# Fitting an antibody Fv to a CsbD family protein

The starting design is an antibody Fv whose light chain lies across the N-terminal region of a CsbD family protein, while both chains meet the target's C-terminal end.

Target: MNWDKIEGNWKQMKGDVKTRWGKLTDDQLDVIDGKREKLAGQLQESYGIGREEAEQQIKEFEDSSR

Starting design: VH: QVQLVESGAEVKKPGSSVKVSCKASGGNFNTSRSSWVRQAPGRGLEWMGRFSAYSGFTNYAQNFPGRVTITADKSTSTVYMELRSLTSDDTAVYYCARYFSDDDEEVWGQGTMVTVSS VL: AIRMTQSPSTLSASVGDRVTITCRASQTVLFFLAWYQQKPGKAPKLLIYDADTLESGVPSRFSGSGSGTEFTLTISSLQPDDFATYYCQQQSPSEPATFGQGTRLEIK

Here is the predicted structure of the unmutated complex.
Amino acid sequence: MNWDKIEGNWKQMKGDVKTRWGKLTDDQLDVIDGKREKLAGQLQESYGIGREEAEQQIKEFEDSSR
Amino acid sequence: QVQLVESGAEVKKPGSSVKVSCKASGGNFNTSRSSWVRQAPGRGLEWMGRFSAYSGFTNYAQNFPGRVTITADKSTSTVYMELRSLTSDDTAVYYCARYFSDDDEEVWGQGTMVTVSS
Amino acid sequence: AIRMTQSPSTLSASVGDRVTITCRASQTVLFFLAWYQQKPGKAPKLLIYDADTLESGVPSRFSGSGSGTEFTLTISSLQPDDFATYYCQQQSPSEPATFGQGTRLEIK
Repeated sequence: MNWDKIEGNWKQMKGDVKTRWGKLTDDQLDVIDGKREKLAGQLQESYGIGREEAEQQIKEFEDSSR
Repeated sequence: QVQLVESGAEVKKPGSSVKVSCKASGGNFNTSRSSWVRQAPGRGLEWMGRFSAYSGFTNYAQNFPGRVTITADKSTSTVYMELRSLTSDDTAVYYCARYFSDDDEEVWGQGTMVTVSS
Repeated sequence: AIRMTQSPSTLSASVGDRVTITCRASQTVLFFLAWYQQKPGKAPKLLIYDADTLESGVPSRFSGSGSGTEFTLTISSLQPDDFATYYCQQQSPSEPATFGQGTRLEIK
């Protein structure tokens, strides 16, 4: 999947994102609002991980439909 | 350009198991995903399961309950599919399909014919 | 499991025709839909992923559309090389993937 389509379908995609990253709250999902950069920031905060690890997890998620 | 080579054709007896291999030449194993798809003669495509090299996590089709195991060997860039408790209904061509994220490339093996006969 | 139903099962057409194949899902798959082409004795070939994204090297006469539960593969002007069997596949991240039953496109 590509991020442009995730962003365009964010309302429906929030469930998949929350399933992958169970620590994200509904308020955090609203802050993310489908933006890849904001997701990376929220993952770093909620999981205590560095940017490279957050980017790797996001890449894994983008690939999860392939 | 990544290429996949599957192991050779097999003839198996009912009740036995088969393990098909899928070796990649090139591509980054660590950011790849692998799927197994089979096709009985004259029939459609049937998805069997997938393996993520990111996490090592597997996911399987529900119509093979407990019969399929997908494993990998990172050092050889090889993914394996083992199907247990074979019956004649398992006679099919077995394909591996792999997605290499760094190349944005989906690649298919040539297919492995598995024949199950008594 | 998410059931995928293609229609028609068989389609006869002539070179130059516009061809449409449809795929319907038993529940929403959002945009997670791929189209594959398969010729006898060959592995499937990816044509379209994410409902409407053309795979690199695939001719532009192929296009995909739809979202949710209904999807369409269109060939705008059929060529001799396009006679094959076509499969849709839902690729929802949280579900086991499933293929449609296939559509055989034959020369009329």

All structures and binding outcomes here are computed, and none has been measured. Binder residues carry H: (heavy) or L: (light), target residues have no prefix, and numbering is sequential along each chain.

Initially, L:Leu30, L:Phe31 and L:Phe32 cover a patch including Met1, Ile6 and Met13. H:Arg33, H:Tyr54 and H:Tyr99 gather around Asp63, while H:Asp104 and H:Glu106 form salt bridges with Arg66. Each mutant is made from, and compared with, the baseline: the best design so far.

## The N-terminal patch and the C-terminal helix

Problem: Is predicted binding worse after L:L30F and L:F31H in CDR-L1?

Solution: Yes, far worse, so the baseline stays. L:Leu30 originally touches Gln12 and Met13, and L:Phe31 covers Met1, Lys5, Ile6 and Asn9. Polar histidine may suit this partly hydrophobic patch poorly, but the mutant cannot be placed reliably, and neither replacement is isolated.

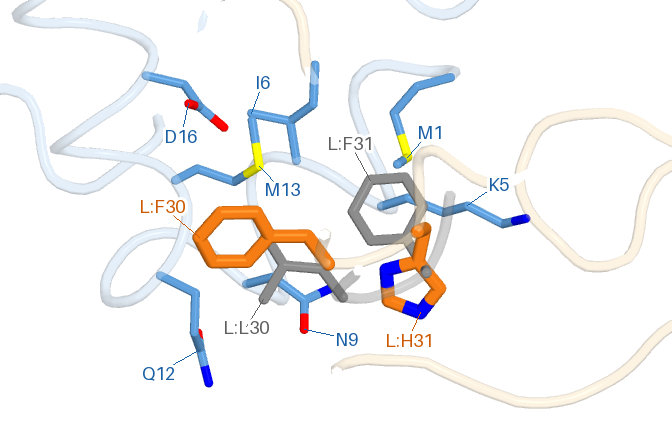
L:L30F and L:F31H near Met1, Ile6 and Met13, with old side chains gray, new ones orange and target residues blue. Here and below, any dashes link polar atoms that lie close in one sampled model; a bond that most other predictions lack is treated as absent in the text.

Problem: Would L:S94Y in CDR-L3 strengthen the modelled grip?

Solution: No, it weakens it and is dropped. Serine grazes Asp16, whereas tyrosine reaches Arg20, Phe61 and Ser64. The binder shifts and H:Arg33 loses hydrogen bonds to the Ser64 and Arg66 backbone, so accommodating the ring may cost more than it adds.

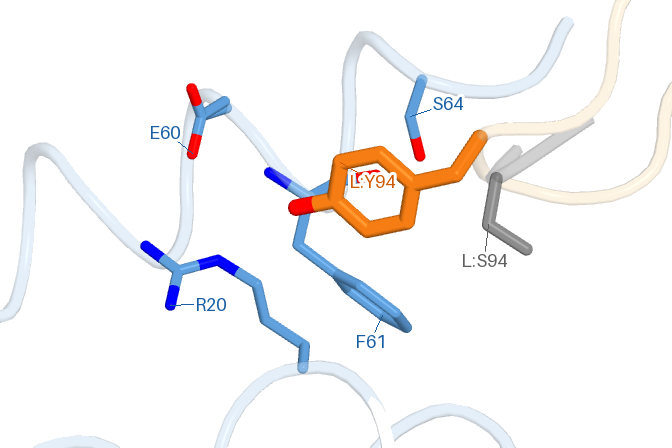
L:S94Y near Arg20, Phe61 and Ser64, with the old binder overlaid on the new pose.

Problem: Give a verdict on H:Y99G in CDR-H3: tighter, looser or the same?

Solution: Far looser, by prediction, so tyrosine stays. Its ring rests against Asp63 and Arg66, while glycine makes no lasting contact. H:Arg33 and H:Tyr54 also lose hydrogen bonds, suggesting that the ring supports its surroundings.

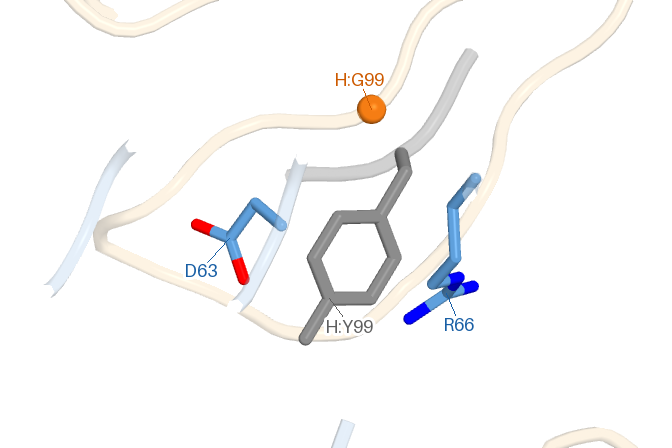
H:Y99G beside Asp63 and Arg66.

Problem: Would H:Y54E in CDR-H2, with H:Y99H, change predicted binding?

Solution: Yes, it weakens, and both are dropped. H:Glu54 trades tyrosine's contacts with Glu60 and Asp63 for a salt bridge to Lys59. H:His99 keeps Arg66 but loses Asp63. The new charge pairing apparently cannot repay the lost aromatic packing.

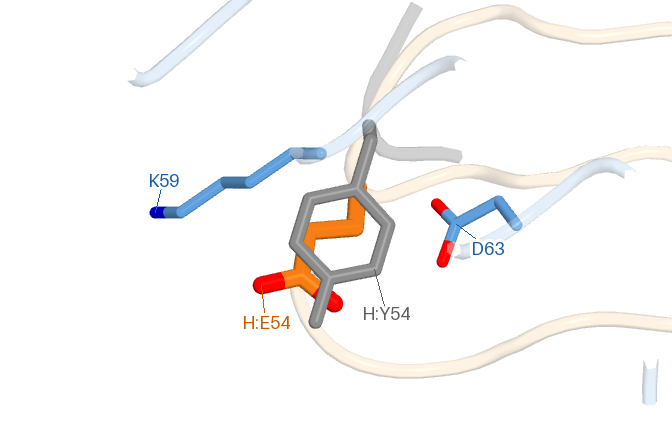
H:Y54E near Lys59 and Asp63, with the old binder overlaid on the new pose.

Problem: Is predicted binding worse after H:Y54V with the CDR-L2 replacement L:D50N?

Solution: No, it is about the same, and the baseline stays. Valine keeps Glu60 but loses Asp63, while L:Asn50 leaves Met1 to touch Lys5 and hydrogen-bond to Asn2. The H:Tyr54 ring seems dispensable, unless the replacements offset each other.

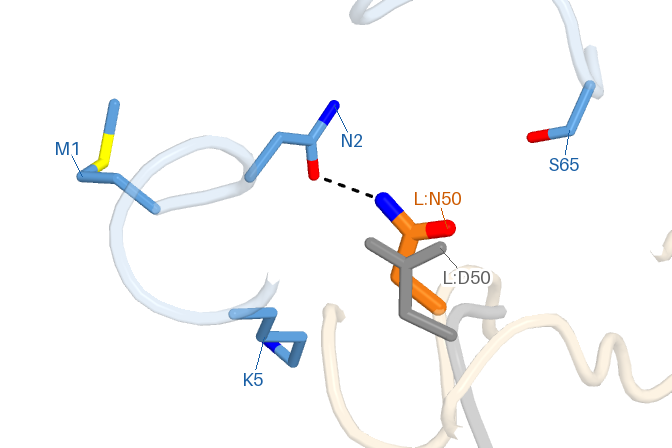
L:D50N among Met1, Asn2 and Lys5.

## CDR-L3 and the target's tail

Problem: Would L:P93I and L:A97R in CDR-L3 strengthen the modelled grip?

Solution: Yes, and both enter the baseline. Proline touches Ser65, whereas isoleucine nestles against Met1, Asp16 and Phe61. Alanine has no steady partner, but the long arginine hydrogen-bonds to the backbone of Ser64, Ser65 and Arg66. Hydrophobic packing, tail anchoring or both could explain the gain.

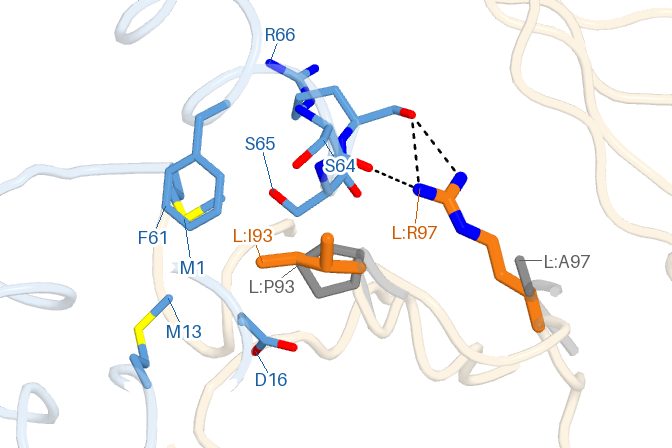
L:P93I and L:A97R with Met1, Phe61 and Ser64 through Arg66.

Problem: Give a verdict on L:D52N in CDR-L2 with L:R97P: tighter, looser or the same?

Solution: Much looser in the model, so neither is kept. Neutral asparagine loses the salt bridge to Lys5, and proline cannot donate arginine's hydrogen bonds to the tail. The binder also shifts, and either loss could be responsible.

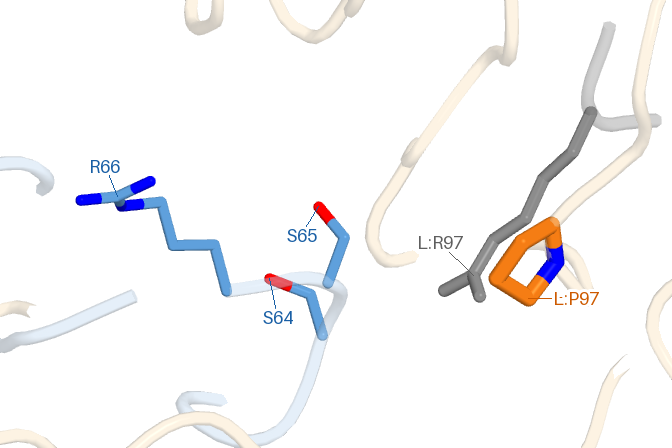
L:R97P beside Ser64, Ser65 and Arg66.

Problem: Would H:F100D in CDR-H3, with L:I93P, alter predicted binding?

Solution: Yes, it becomes far weaker, and the baseline stands. Restoring proline gives up Met1 and Phe61 and only brushes Asp16. Neither H:Phe100 nor H:Asp100 holds the target steadily, so any effect of that new charge is probably indirect.

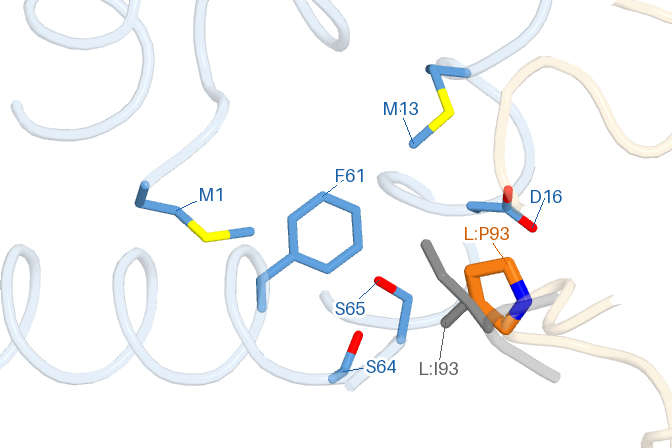
L:I93P near Met1, Asp16 and Phe61.

Problem: Is predicted binding worse after L:Q91K in CDR-L3?

Solution: No, it is better, and lysine joins the baseline. Glutamine skims Ser65, and lysine skims Ser65 and Arg66. L:Asp50 gains a hydrogen bond to Ser65 as L:Arg97 loses one. These small changes do not clearly explain the improvement.

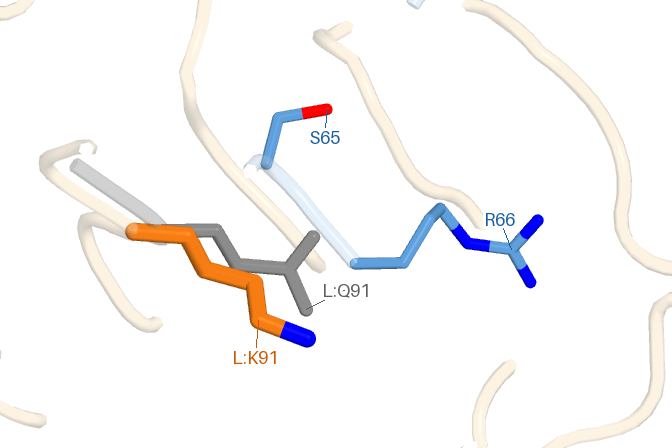
L:Q91K beside Ser65 and Arg66.

Problem: Would L:K91I with L:R97G strengthen the modelled grip?

Solution: No, it weakens greatly, and both are dropped. Isoleucine settles against Ser65, but glycine forfeits arginine's hydrogen bonds to the Ser64 and Arg66 backbone. This again suggests that L:Arg97 anchors the tail, without isolating its effect.

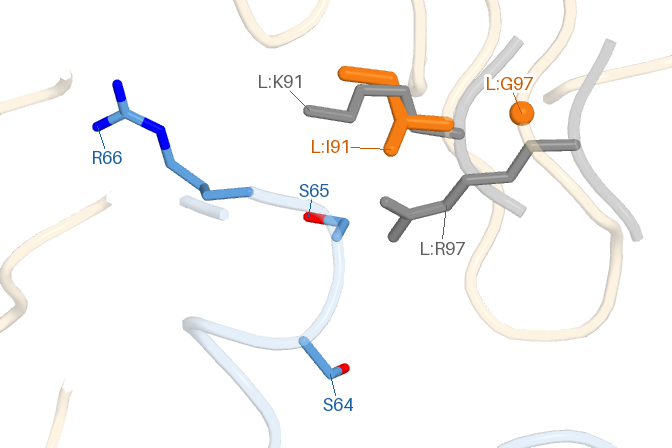
L:K91I and L:R97G near Ser64, Ser65 and Arg66.

Problem: Give a verdict on L:F32K in CDR-L1 with L:K91D: tighter, looser or the same?

Solution: Far looser, by prediction, so the baseline stays. L:Phe32 covers Met1, Met13 and Ser65, whereas lysine merely brushes Ser64 and Ser65. L:Asp91 rests on Ser65, and L:Ile93 loses Met1. Uncovering the methionines and reversing the charge of L:Lys91 are both plausible costs.

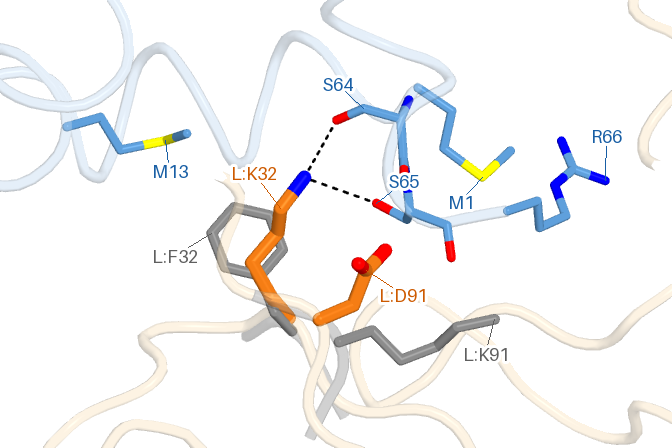
L:F32K and L:K91D with Met1, Met13 and Ser65.

Problem: Would L:F32L with L:S94Y change predicted binding?

Solution: Yes, it strengthens, and both are carried forward. Leucine retains only the hydrophobic contact with Met1, while neighbouring L:Phe31 picks up Ile6. Tyrosine exchanges serine's hydrogen bond to Asp16 for packing along Asp16, Thr19 and Arg20. Since L:S94Y alone sets the starting design back, its value may depend on the surrounding replacements.

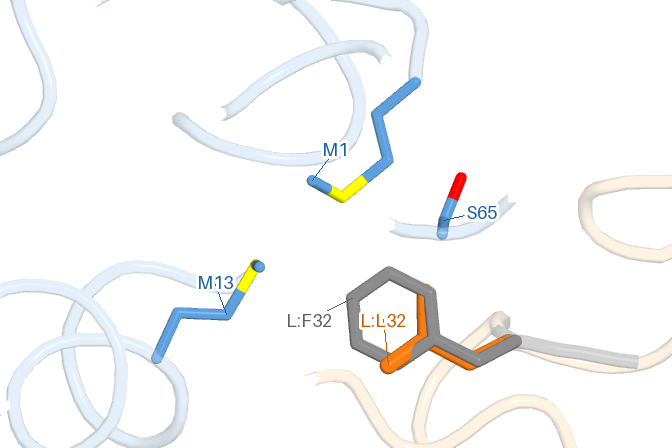
L:F32L near Met1, Met13 and Ser65.

## CDR-H1 and the acidic helix face

Problem: Is predicted binding worse after H:R33T in CDR-H1 and L:T53W in CDR-L2?

Solution: No, it is about the same, and neither is adopted. H:Thr33 loses arginine's salt bridge to Glu60 and its bonds to the target backbone. L:Trp53 swaps a hydrogen bond to Lys5 for contact with Asn2. New hydrogen bonds from H:Ser52 to Glu60 and H:Tyr54 to Asp63 may compensate.

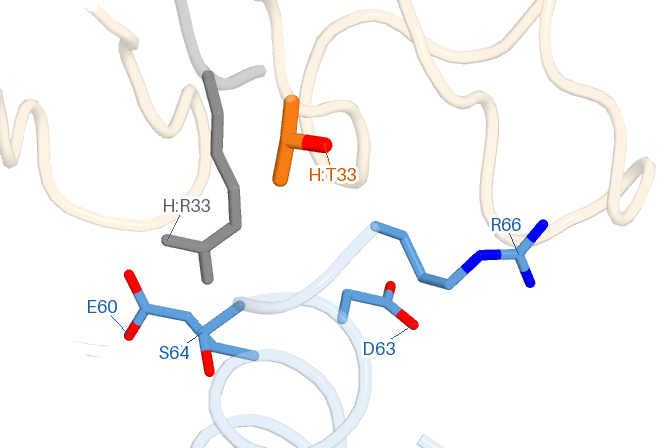
H:R33T near Glu60, Asp63 and Ser64.

Problem: Would H:R33N with L:K91H strengthen the modelled grip?

Solution: No, it stays roughly level, leaving the baseline unchanged. Asparagine keeps the bond to the Asp63 backbone but loses Glu60. Histidine trades packing against Arg66 for a bond to the Ser65 backbone. H:Arg33 again seems less important than its contacts suggest.

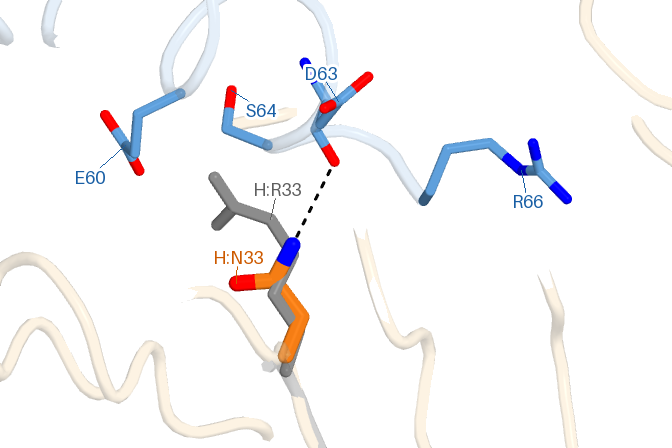
H:R33N beside Glu60, Asp63 and Ser64.

## CDR-L1 and the N-terminal helix

Problem: Give a verdict on L:F31R: tighter, looser or the same?

Solution: Much looser in the model, so phenylalanine stays. Its ring spans Met1, Lys5, Ile6, Asn9 and Met13. Arginine abandons these for Asp16, and the binder shifts. A charged, flexible side chain seems a poor match for this hydrophobic patch.

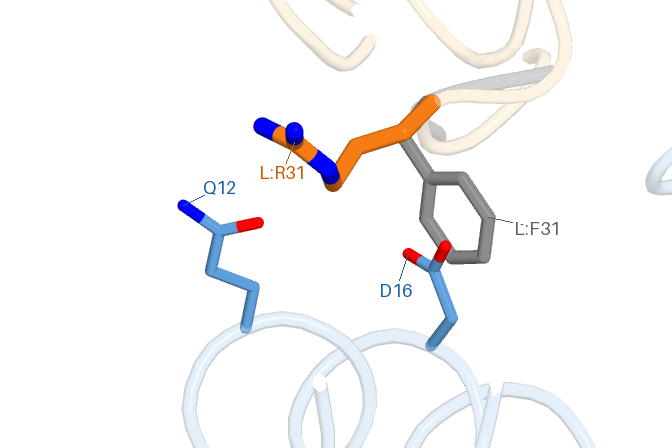
L:F31R near Gln12 and Asp16, with the old binder overlaid on the new pose.

Problem: Would L:L30W with L:K91R alter predicted binding?

Solution: Yes, it weakens, and both are dropped. Tryptophan keeps Gln12 but loses leucine's contacts with Asn9 and Met13. L:Arg91 bonds to the Ser65 backbone but brings its positive charge close to Arg66. Excess bulk, repulsion or both may be responsible.

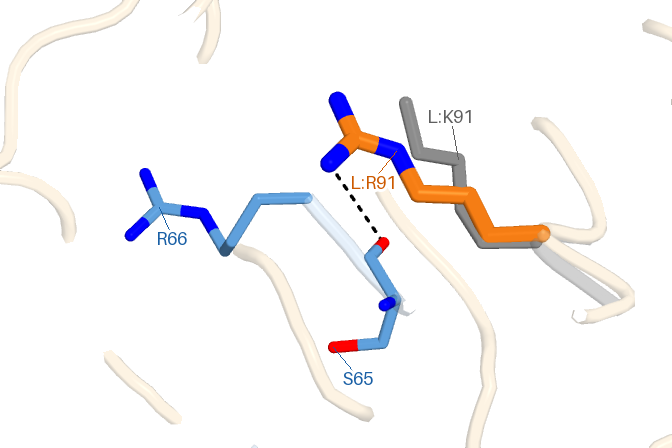
L:K91R beside Ser65 and Arg66.

Problem: Is predicted binding worse after L:F31P with the framework replacement L:Y49L?

Solution: Yes, it is worse, and the baseline stays. Proline retains Asn9 and Met13 but loses Met1, Lys5 and Ile6. L:Leu49 touches Arg66 as tyrosine does, making the missing L:Phe31 ring the likelier cause.

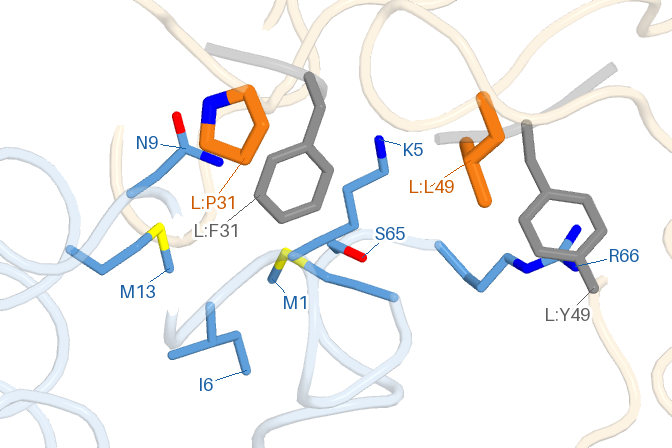
L:F31P and L:Y49L with Met1, Ile6, Met13 and Arg66.

## The whole interface

The best design carries L:F32L, L:Q91K, L:P93I, L:S94Y and L:A97R, and is predicted to bind far better than the start.

Final design: VH: QVQLVESGAEVKKPGSSVKVSCKASGGNFNTSRSSWVRQAPGRGLEWMGRFSAYSGFTNYAQNFPGRVTITADKSTSTVYMELRSLTSDDTAVYYCARYFSDDDEEVWGQGTMVTVSS VL: AIRMTQSPSTLSASVGDRVTITCRASQTVLFLLAWYQQKPGKAPKLLIYDADTLESGVPSRFSGSGSGTEFTLTISSLQPDDFATYYCQQKSIYEPRTFGQGTRLEIK

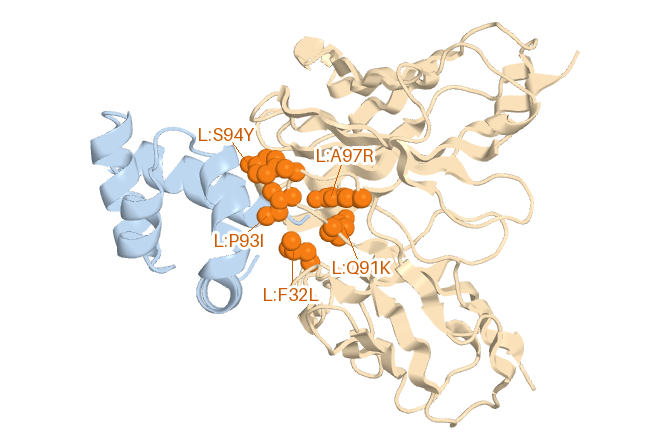
The final complex, with the target pale blue, the binder pale orange and side chains that differ from the start as orange spheres.

Around Met1, Ile6, Met13 and Phe61, the predictions favor hydrophobic cover: an aromatic L:Phe31, supported by aliphatic L:Leu30, L:Leu32 and L:Ile93. In that setting, L:Tyr94 fits along Asp16, Thr19 and Arg20.

At the C-terminal end, they favor the H:Tyr99 ring against Asp63 and Arg66, lysine at L:91, and a long hydrogen-bond donor, L:Arg97, reaching the tail's backbone. Acidic partners accompany Lys5 (L:Asp52) and Arg66 (H:Asp104 and L:Glu55). Single replacements support L:Phe31, H:Tyr99 and L:Lys91 most directly, while paired ones suggest that H:Arg33 and H:Tyr54 can give way to smaller residues.

The predictions argue against charge on the methionine patch and against stripping away the side chains of H:Tyr99 or L:Arg97. They also caution against judging a bulky residue by its own new contacts, since it may displace others.